Designing a minibinder for a YlxR domain-containing protein

The surface this binder covers on its target, a YlxR domain-containing protein, spans strands, loops and helices and is studded with arginines. The binder is a chain of 83 residues folded into three helices.

Target sequence: MVRRALPERTCVGCRSRAPARELLRIVAVGDGAGHSLRPDPTRRLPGRGAHVHPDPACFAQAVRRRAFGRALRVTGVPDHGELAKHLDAPTTTSGQPDRTRVASKVGRPT

Starting binder: NEYEYYKREYDYLMRKLNSYPEEPSIERLTYEFEDTSLDAFDYIEEIEETEEGSSKERRLLRKLRRLLNKMEDLLDRIERALQ

The two are predicted to dock like this:
């Protein structure tokens, strides 16, 4: 008899287990020159996946600890710009080419 | 059963790591814990697809237990480094 448990994954940000459907699947794309993180919300992309809660806090933790590249078993630090845009998350590690103080804008701190 | 116990142990060890402050003194141990935890989770996934009670399941459970023991040892070392 094979177990019929719900698929669960570990969020690479908060390190908590959750049902896979609550997490965003991420794959690495690229060649030998470098890798980028691509969100895979439909879970159709081939290859090894990593998973993260689709929120800025878990994303930030994972970036800070370099967890995405390690979970995906790729060398170097993959570019997370596309993933950050998908999550509508601030990209504070890139030096912010726009103004860092947006006084009229309400929202998350950066 | 043994599999459910190990899965709960994995969850506990991951939560415990999250309770520690981030400090340079434990950075290397934390990385090793995280690498070990990725392998342990791969075994958890493989066990879920393996026939319960099979010889393959028994081998996978032994590998998972070894990794959980290593994760626990790494947490003990982290705690000593933080004191």
């Amino acid at each position: 008899m094979v177990r019929r448990a719900l698929p669960e994954r570990t969020c690479v940000g908060c390190r908590s287990r959750a049902p896979a459907r609550e997490l965003l699947r991420i794959v690495a794309v690229g060649d030998g020159a470098g890798h980028s993180l691509r969100p895979d919300p439909t879970r159709r992309l081939p290859g090894r996946g990593a998973h993260v809660h689709p929120d800025p806090a878990c994303f930030a933790q994972a970036v800070r600890r370099r967890a995405f590249g390690r979970a995906l078993r790729v060398t170097g630090v993959p570019d997370h710009g596309e993933l950050a845009k998908h999550l509508d998350a601030p990209t504070t590690t890139s030096g912010q080419p726009d103004r860092t103080r947006v006084a009229s804008k309400v929202g998350r701190p950066t | 059963n043994e599999y459910e116990y190990y899965k709960r142990e994995y969850d506990y060890l991951m939560r415990k790591l999250n309770s520690y402050p981030e400090e340079p003194s434990i950075e290397r141990l934390t990385y090793e814990f995280e690498d070990t935890s990725l392998d342990a989770f791969d075994y958890i996934e493989e066990i879920e697809e393996t026939e319960e009670g099979s010889s393959k399941e028994r081998r996978l459970l032994r590998k998972l237990r070894r990794l959980l023991n290593k994760m626990e040892d790494l947490l003990d070392r982290i705690e000593r480094a933080l004191q």

Every structure and binding outcome here is computed, and none is measured. Each mutant is made from, and compared with, the best design so far, called the reference. Edited residues always belong to the binder, and the residues they contact belong to the target.

The first edit is Glu34→Gln, in the second helix, where the glutamate forms salt bridges with the target's Arg15, Arg65 and Arg70. Does it improve binding, or is it a liability?

Prediction: It's a liability. The mutant cannot be placed on the target with confidence. Glutamine keeps the shape but drops the charge, which may matter in this design, though one substitution cannot show that the position requires an acid.

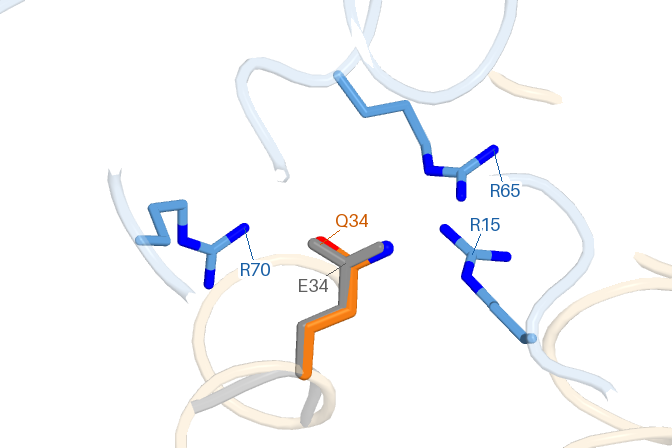
Glu34→Gln laid onto the reference pose near Arg15, Arg65 and Arg70, with the old side chain gray, the new one orange and target residues blue. Here and below, any dashes link polar atoms that lie close in one sampled model; the text follows the consensus of the predictions, so the two can differ.

Glu51→Leu changes a loop residue with no lasting target contact. Does it disrupt the binder's association with the target?

Prediction: No, association is essentially unaffected. The leucine rests against the target's Met1, but a hydrophobic contact at a chain end probably offers little. The reference stays.

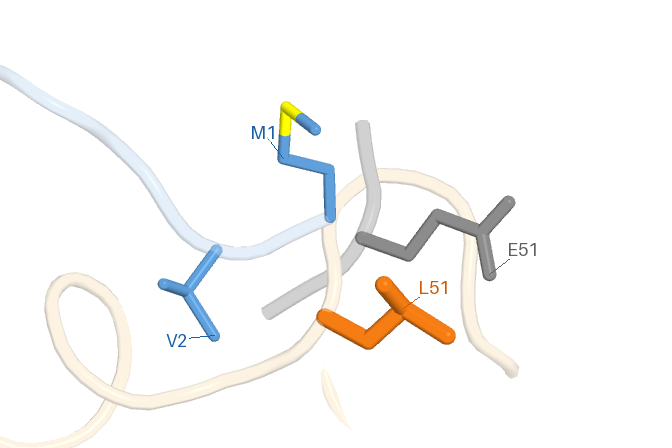
Glu51→Leu beside the target's Met1 and Val2.

Glu22, in the loop after the first helix, pairs with the target's Arg64. If Glu22→Trp were the only difference from the reference, would binding remain the same?

Prediction: No, it would decrease. No reliable binding arrangement emerges. A bulky, neutral ring cannot form the salt bridge, which is the likely cost.

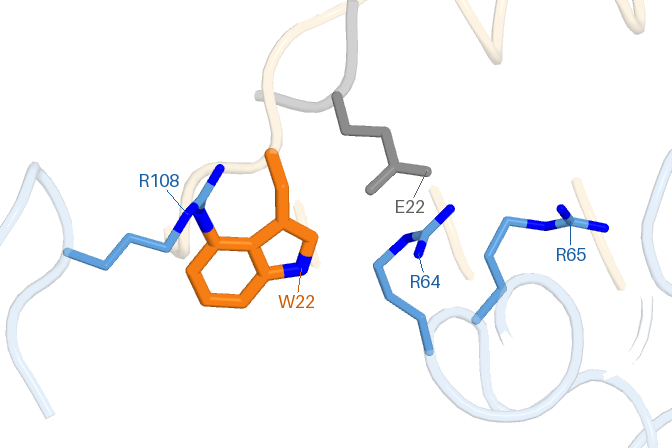
Glu22→Trp with the target's Arg64, Arg65 and Arg108.

Glu57→His alters the third helix, where the glutamate makes a salt bridge with the target's Arg3. Does this mutant bind more tightly or more loosely than the reference?

Prediction: More loosely. Its position on the target is uncertain. Histidine is mostly uncharged at neutral pH, so it presumably holds the arginine less well.

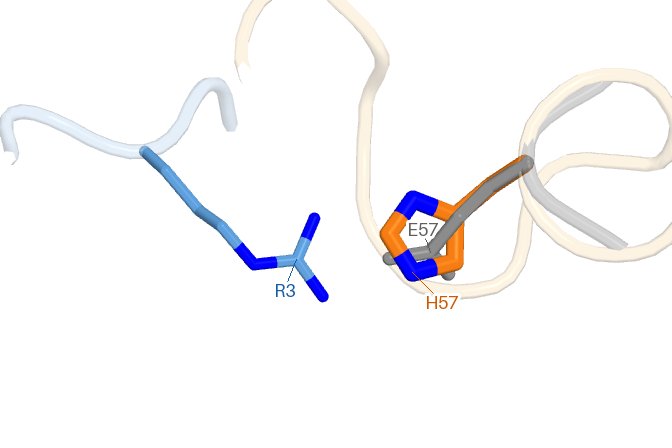
Glu57→His laid onto the reference pose near the target's Arg3.

Glu32→Arg/Glu45→Gly/Glu49→Tyr changes the second helix. Glu45 lies against the target's Arg9 and pairs with its charge, while the other two have no regular partner. How is binding affected?

Prediction: Negatively. The complex cannot be modelled with confidence. A lost salt bridge, a helix-loosening glycine and added positive charge facing an arginine-rich target are all plausible causes, and this mutant cannot separate them.

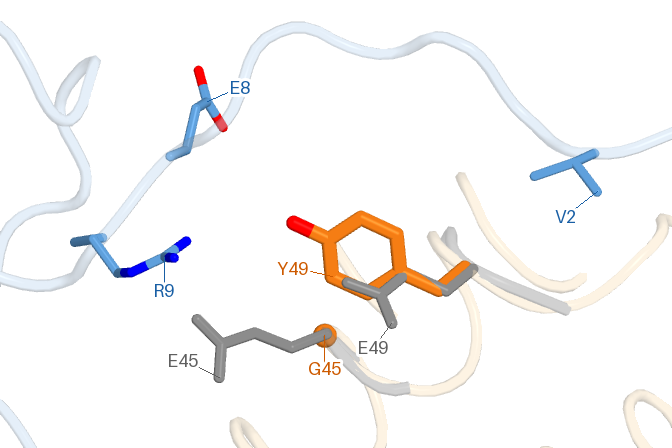
Glu45→Gly and Glu49→Tyr laid onto the reference pose near the target's Val2, Glu8 and Arg9.

Phe41→Asp replaces a ring in the second helix that leans on the target's Arg9. Does it improve binding, or is it a liability?

Prediction: It improves binding, and the mutant becomes the reference. Asp41 forms salt bridges with Arg9 and Arg17 and hydrogen bonds to Thr10, including its backbone. The binder's Asp42 also trades Arg73 for Arg9. This patch is rich in hydrogen-bond donors and positive charge, which a small carboxylate probably uses better than a ring does.

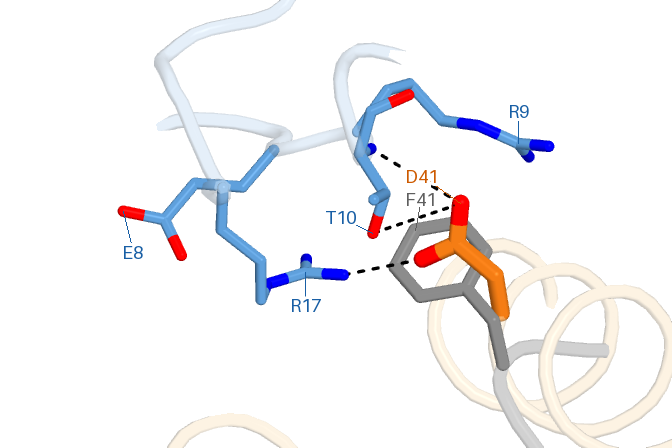
Phe41→Asp among the target's Glu8, Arg9, Thr10 and Arg17.

Asn18→Ser/Asp41→Leu edits that aspartate together with an asparagine in the first helix, which hydrogen-bonds to the target's Arg15 and the backbone of Cys14. Does the pair disrupt association?

Prediction: Yes, severely. No trustworthy pose is found, and Asp41 stays. Leucine cannot make the aspartate's polar contacts, and serine may be too short to stand in for asparagine. Either or both could be responsible.

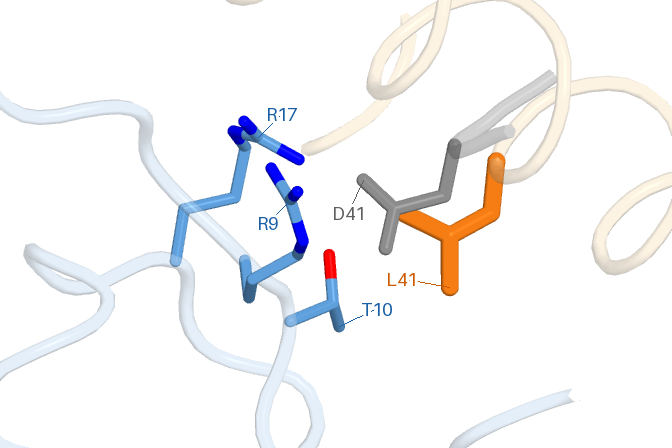
Asp41→Leu with the target's Arg9, Thr10 and Arg17.

Ser37, in the second helix, has no consistent partner on the target. If Ser37→Asp were the only difference from the reference, would binding remain the same?

Prediction: Yes, about the same, so the edit is not kept. The aspartate only grazes Thr10. Elsewhere the binder's Asp42 regains Arg73, while its Lys7 loses the target's Glu8. Extra negative charge seems of little use without a partner of its own.

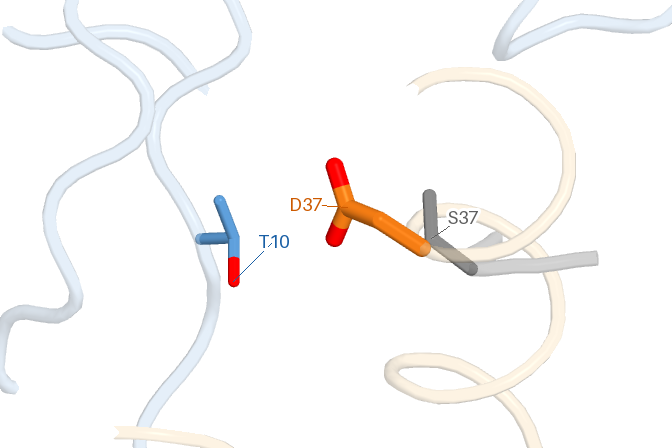
Ser37→Asp beside the target's Thr10.

Glu52→Pro changes a loop residue that now just brushes the target's Arg4. Does this mutant bind more tightly or more loosely?

Prediction: Neither; it binds about as well, and the reference stands. Proline makes no steady contact. The target's Arg9 swaps its salt bridges with the binder's Asp41 and Asp42 for one with Glu48, suggesting that neighboring acids can cover for each other.

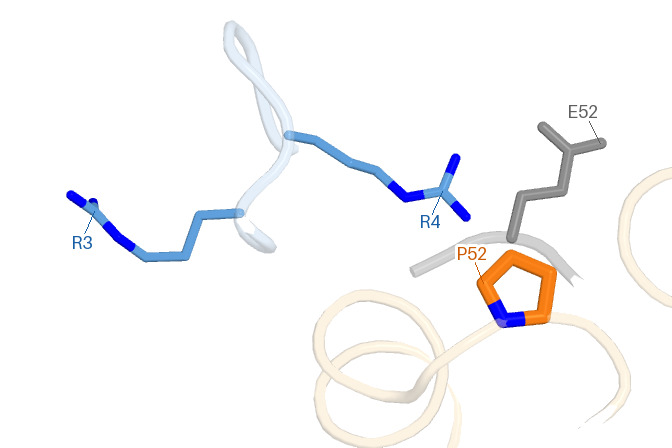
Glu52→Pro near the target's Arg3 and Arg4.

Glu34→Tyr returns to the glutamate that pairs with the target's Arg15, Arg65 and Arg70. How is binding affected?

Prediction: It isn't, really, and Glu34 stays. Tyrosine lies against Arg15 and hydrogen-bonds to the backbone of Val12, which may offset the lost salt bridges. Charge here is evidently dispensable in this reference. Glutamine was tried before Asp41 arrived, so the two results are not directly comparable.

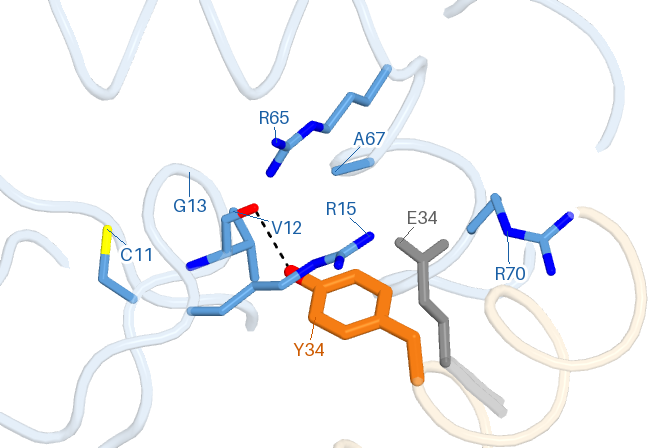
Glu34→Tyr with target residues including Val12, Arg15, Arg65 and Arg70.

Glu34→Val/Thr50→Asp replaces the same glutamate and a loop threonine at the fringe of the target's Arg4. Does the pair improve binding, or is it a liability?

Prediction: Neither; it's neutral, and is not carried forward. Val34 hardly reaches Arg15, and Asp50 hardly reaches Arg3. The binder shifts on the target, and its Glu22 picks up a salt bridge with Arg65, perhaps making up for some of the lost contacts.

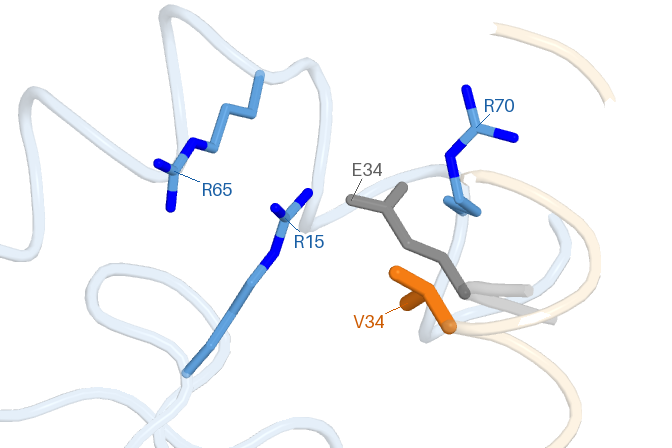
Glu34→Val with the target's Arg15, Arg65 and Arg70.

Asp41→Phe/Glu45→Asp restores the original ring in place of the aspartate that engages the target's Arg9, Thr10 and Arg17, and shortens another partner of Arg9. Does it disrupt association?

Prediction: Yes, association is weakened. Asp45 keeps the salt bridge with Arg9, but Phe41 merely rests on that arginine. Since position 41 has already been tested alone, losing its polar contacts is the likelier cause.

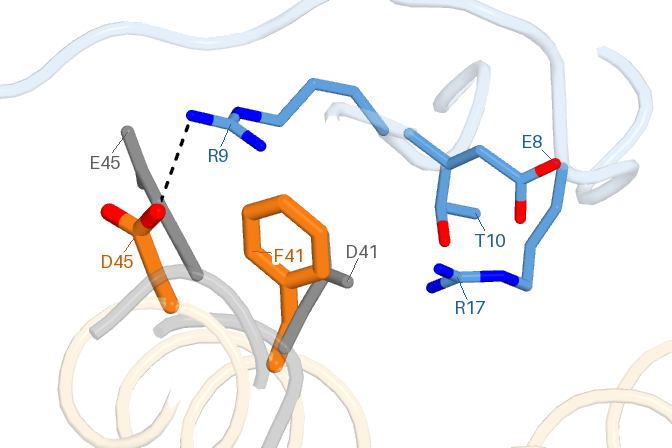
Asp41→Phe and Glu45→Asp with the target's Glu8, Arg9, Thr10 and Arg17.

Asp11, in the first helix, touches the target's Arg17 without forming a salt bridge in the current reference. If Asp11→Glu were the only difference, would binding remain the same?

Prediction: No, it would increase, and this mutant becomes the reference. Glu11 forms a salt bridge with Arg17, and the binder's Glu51 settles against Met1. The extra methylene probably gives the carboxylate useful reach, although it also comes near the like charge of the target's Glu8.

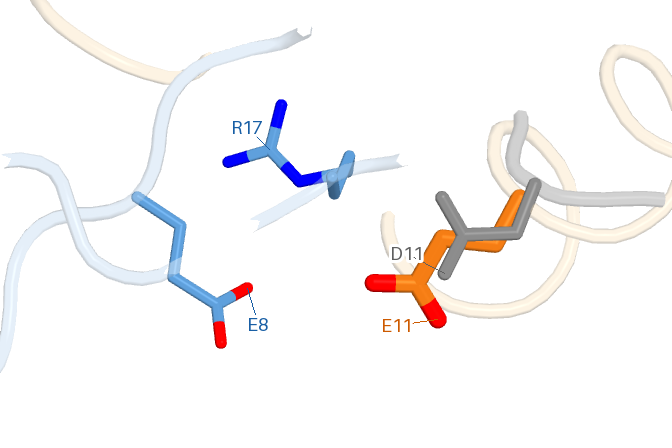
Asp11→Glu with the target's Glu8 and Arg17.

Leu17→Asp/Glu48→Ile edits both of the first two helices. Leu17 sits against the target's Arg15, while Glu48 now pairs with Arg17 and hydrogen-bonds to the backbone of Glu8. Does this mutant bind more tightly or more loosely?

Prediction: Far more loosely. No dependable placement is found. Aspartate gives up leucine's nonpolar surface and isoleucine gives up glutamate's polar contacts, so either may be at fault. Placing an acid near an arginine does not guarantee a gain.

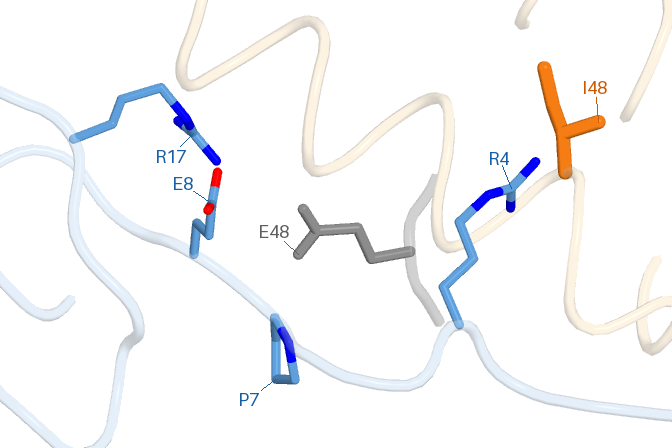
Glu48→Ile laid onto the reference pose near the target's Arg4, Pro7, Glu8 and Arg17.

Glu34→Val/Glu52→Asp removes the acid facing the target's Arg15, Arg65 and Arg70, and shortens the one skimming Arg4. How is binding affected?

Prediction: Negatively. Val34 and Asp52 make only glancing contact with Arg15 and Arg3, respectively. The binder's Tyr3 and Glu57 lose Arg4, and its Asn18 loses the hydrogen bond to Arg15. Valine was tolerated earlier with a different companion edit and reference, so the blame cannot be assigned to it alone.

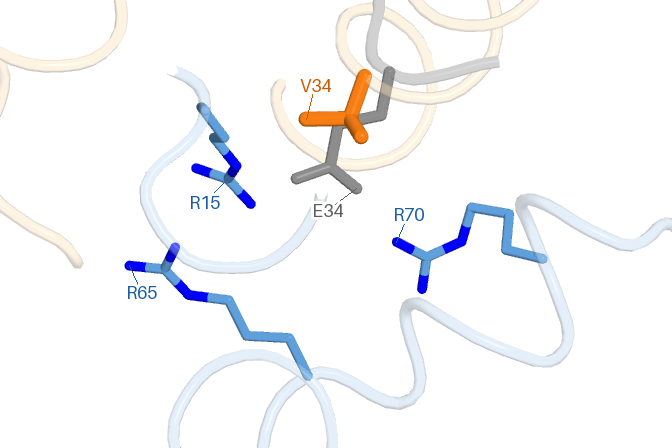
Glu34→Val near the target's Arg15, Arg65 and Arg70.

Asn18→Tyr enlarges the residue that hydrogen-bonds to the target's Arg15 and the backbone of Cys14. Does it improve binding, or is it a liability?

Prediction: It's a large liability. Tyrosine still touches and hydrogen-bonds to Arg15, but the bond to Cys14 disappears, as does the packing of the binder's Leu17 on Arg15. The site seems to need a side chain of just the size to reach that backbone, which also fits the serine-containing mutant.

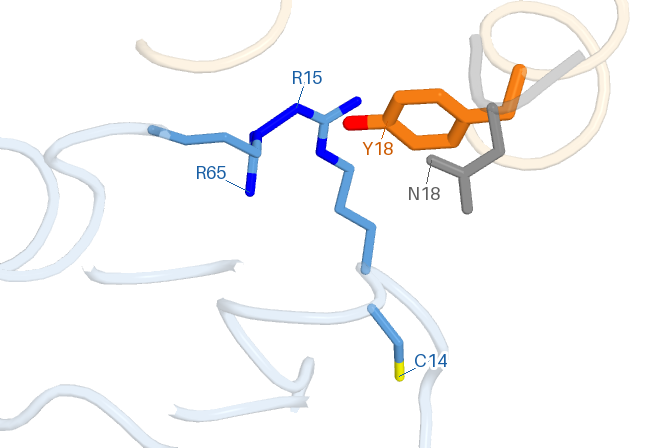
Asn18→Tyr with the target's Cys14, Arg15 and Arg65.

Glu22→Tyr revisits the loop glutamate paired with the target's Arg64. Does it disrupt association?

Prediction: Yes, association is weakened. Tyrosine finds no stable partner, and the binder's Glu11 loses its salt bridge with Arg17. Together with the tryptophan result, this suggests that an aromatic ring is a poor substitute for the charge here.

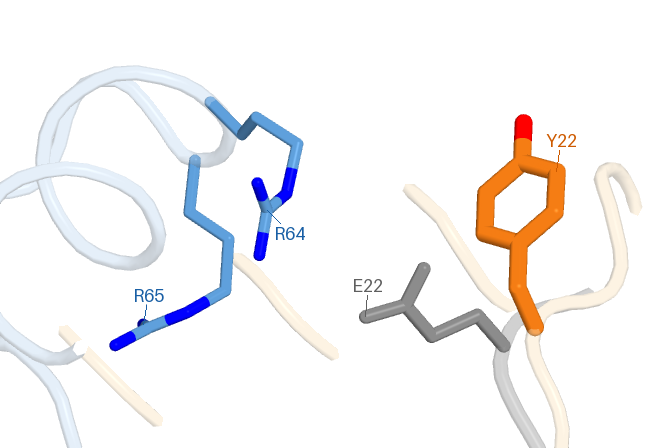
Glu22→Tyr near the target's Arg64 and Arg65.

Glu34→Asp/Thr50→Ile shortens the acid paired with the target's Arg15, Arg65 and Arg70, and replaces the threonine that lightly touches Arg4. If these were the only differences from the reference, would binding remain the same?

Prediction: No, it would increase, and both edits are carried forward. Asp34 keeps only the salt bridge with Arg15, and Ile50 just brushes Met1, which the binder's Glu51 no longer touches. The contacts do not explain the gain, and neither edit is tested alone.

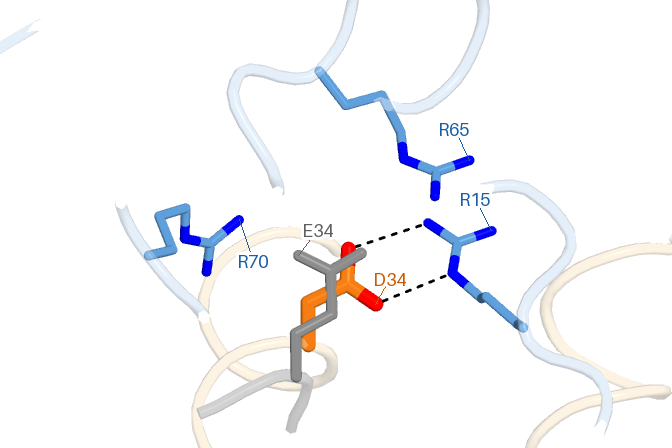
Glu34→Asp with the target's Arg15, Arg65 and Arg70.

Tyr31→Asn/Thr36→Val/Glu45→Asp changes the second helix. Tyr31 lies against the target's Arg70 and hydrogen-bonds to it through its own backbone, Thr36 has no regular contact, and Glu45 pairs with Arg9. Does this mutant bind more tightly or more loosely?

Prediction: More tightly, and it becomes the reference. Asn31 hydrogen-bonds to Arg70, Val36 stays out of contact, and Asp45 pairs with both Arg9 and Arg17. The binder's Asp35 trades Arg73 for Arg70. Better pairing with these arginines may explain the gain, but the credit belongs to the set, particularly as Asp45 also appeared in a mutant predicted to be weaker.

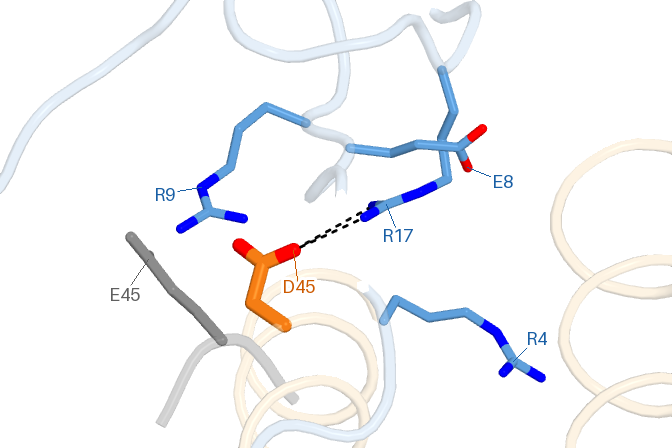
Glu45→Asp with the target's Arg4, Glu8, Arg9 and Arg17.

That mutant is the best design overall, carrying Asp11→Glu/Tyr31→Asn/Glu34→Asp/Thr36→Val/Phe41→Asp/Glu45→Asp/Thr50→Ile. It is predicted to bind far better than the starting design, with a confidently modelled interface.

Final binder: NEYEYYKREYEYLMRKLNSYPEEPSIERLTNEFDDVSLDADDYIDEIEEIEEGSSKERRLLRKLRRLLNKMEDLLDRIERALQ

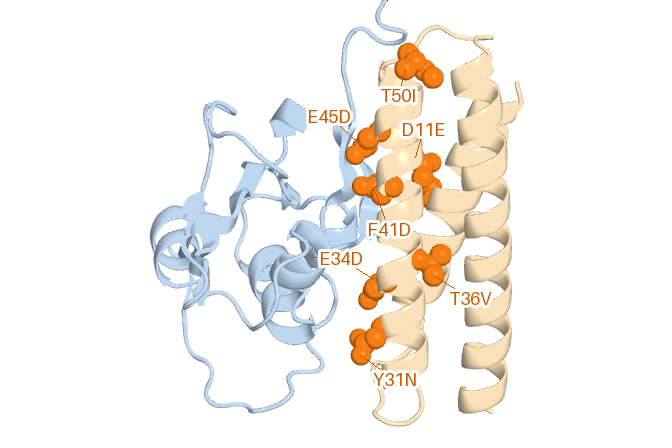
The final complex, with the target pale blue, the binder pale orange and side chains that differ from the start as orange spheres.

The predictions favor a binder that meets this target's arginines with well-placed acids. The clearest case is aspartate at binder position 41, which engages the target's Thr10 and Arg17, with Asp45 and Glu48 nearby. Glutamate is favored at 22, facing Arg64 and Arg65, and at 57, facing Arg3. It is also preferred to aspartate at 11, although its salt bridge with Arg17 does not persist in the final model. The binder's Asp35, Asp39 and Asp42 cover Arg70, Arg73 and Arg48, but are never edited.

Neutral side chains carry the interface too. The predictions favor asparagine at binder position 18 for the backbone of the target's Cys14, and the final model has the binder's Leu17 against Arg15 and its Leu38 against Arg70 and Ala71. Position 34 accepts several kinds of side chain, depending on context, and the loop from 50 to 52 appears tolerant.

The predictions argue against aromatic rings at 18 and 22, hydrophobic residues at 41 and histidine at 57, and they give little reason to add an acid where it has no partner within reach.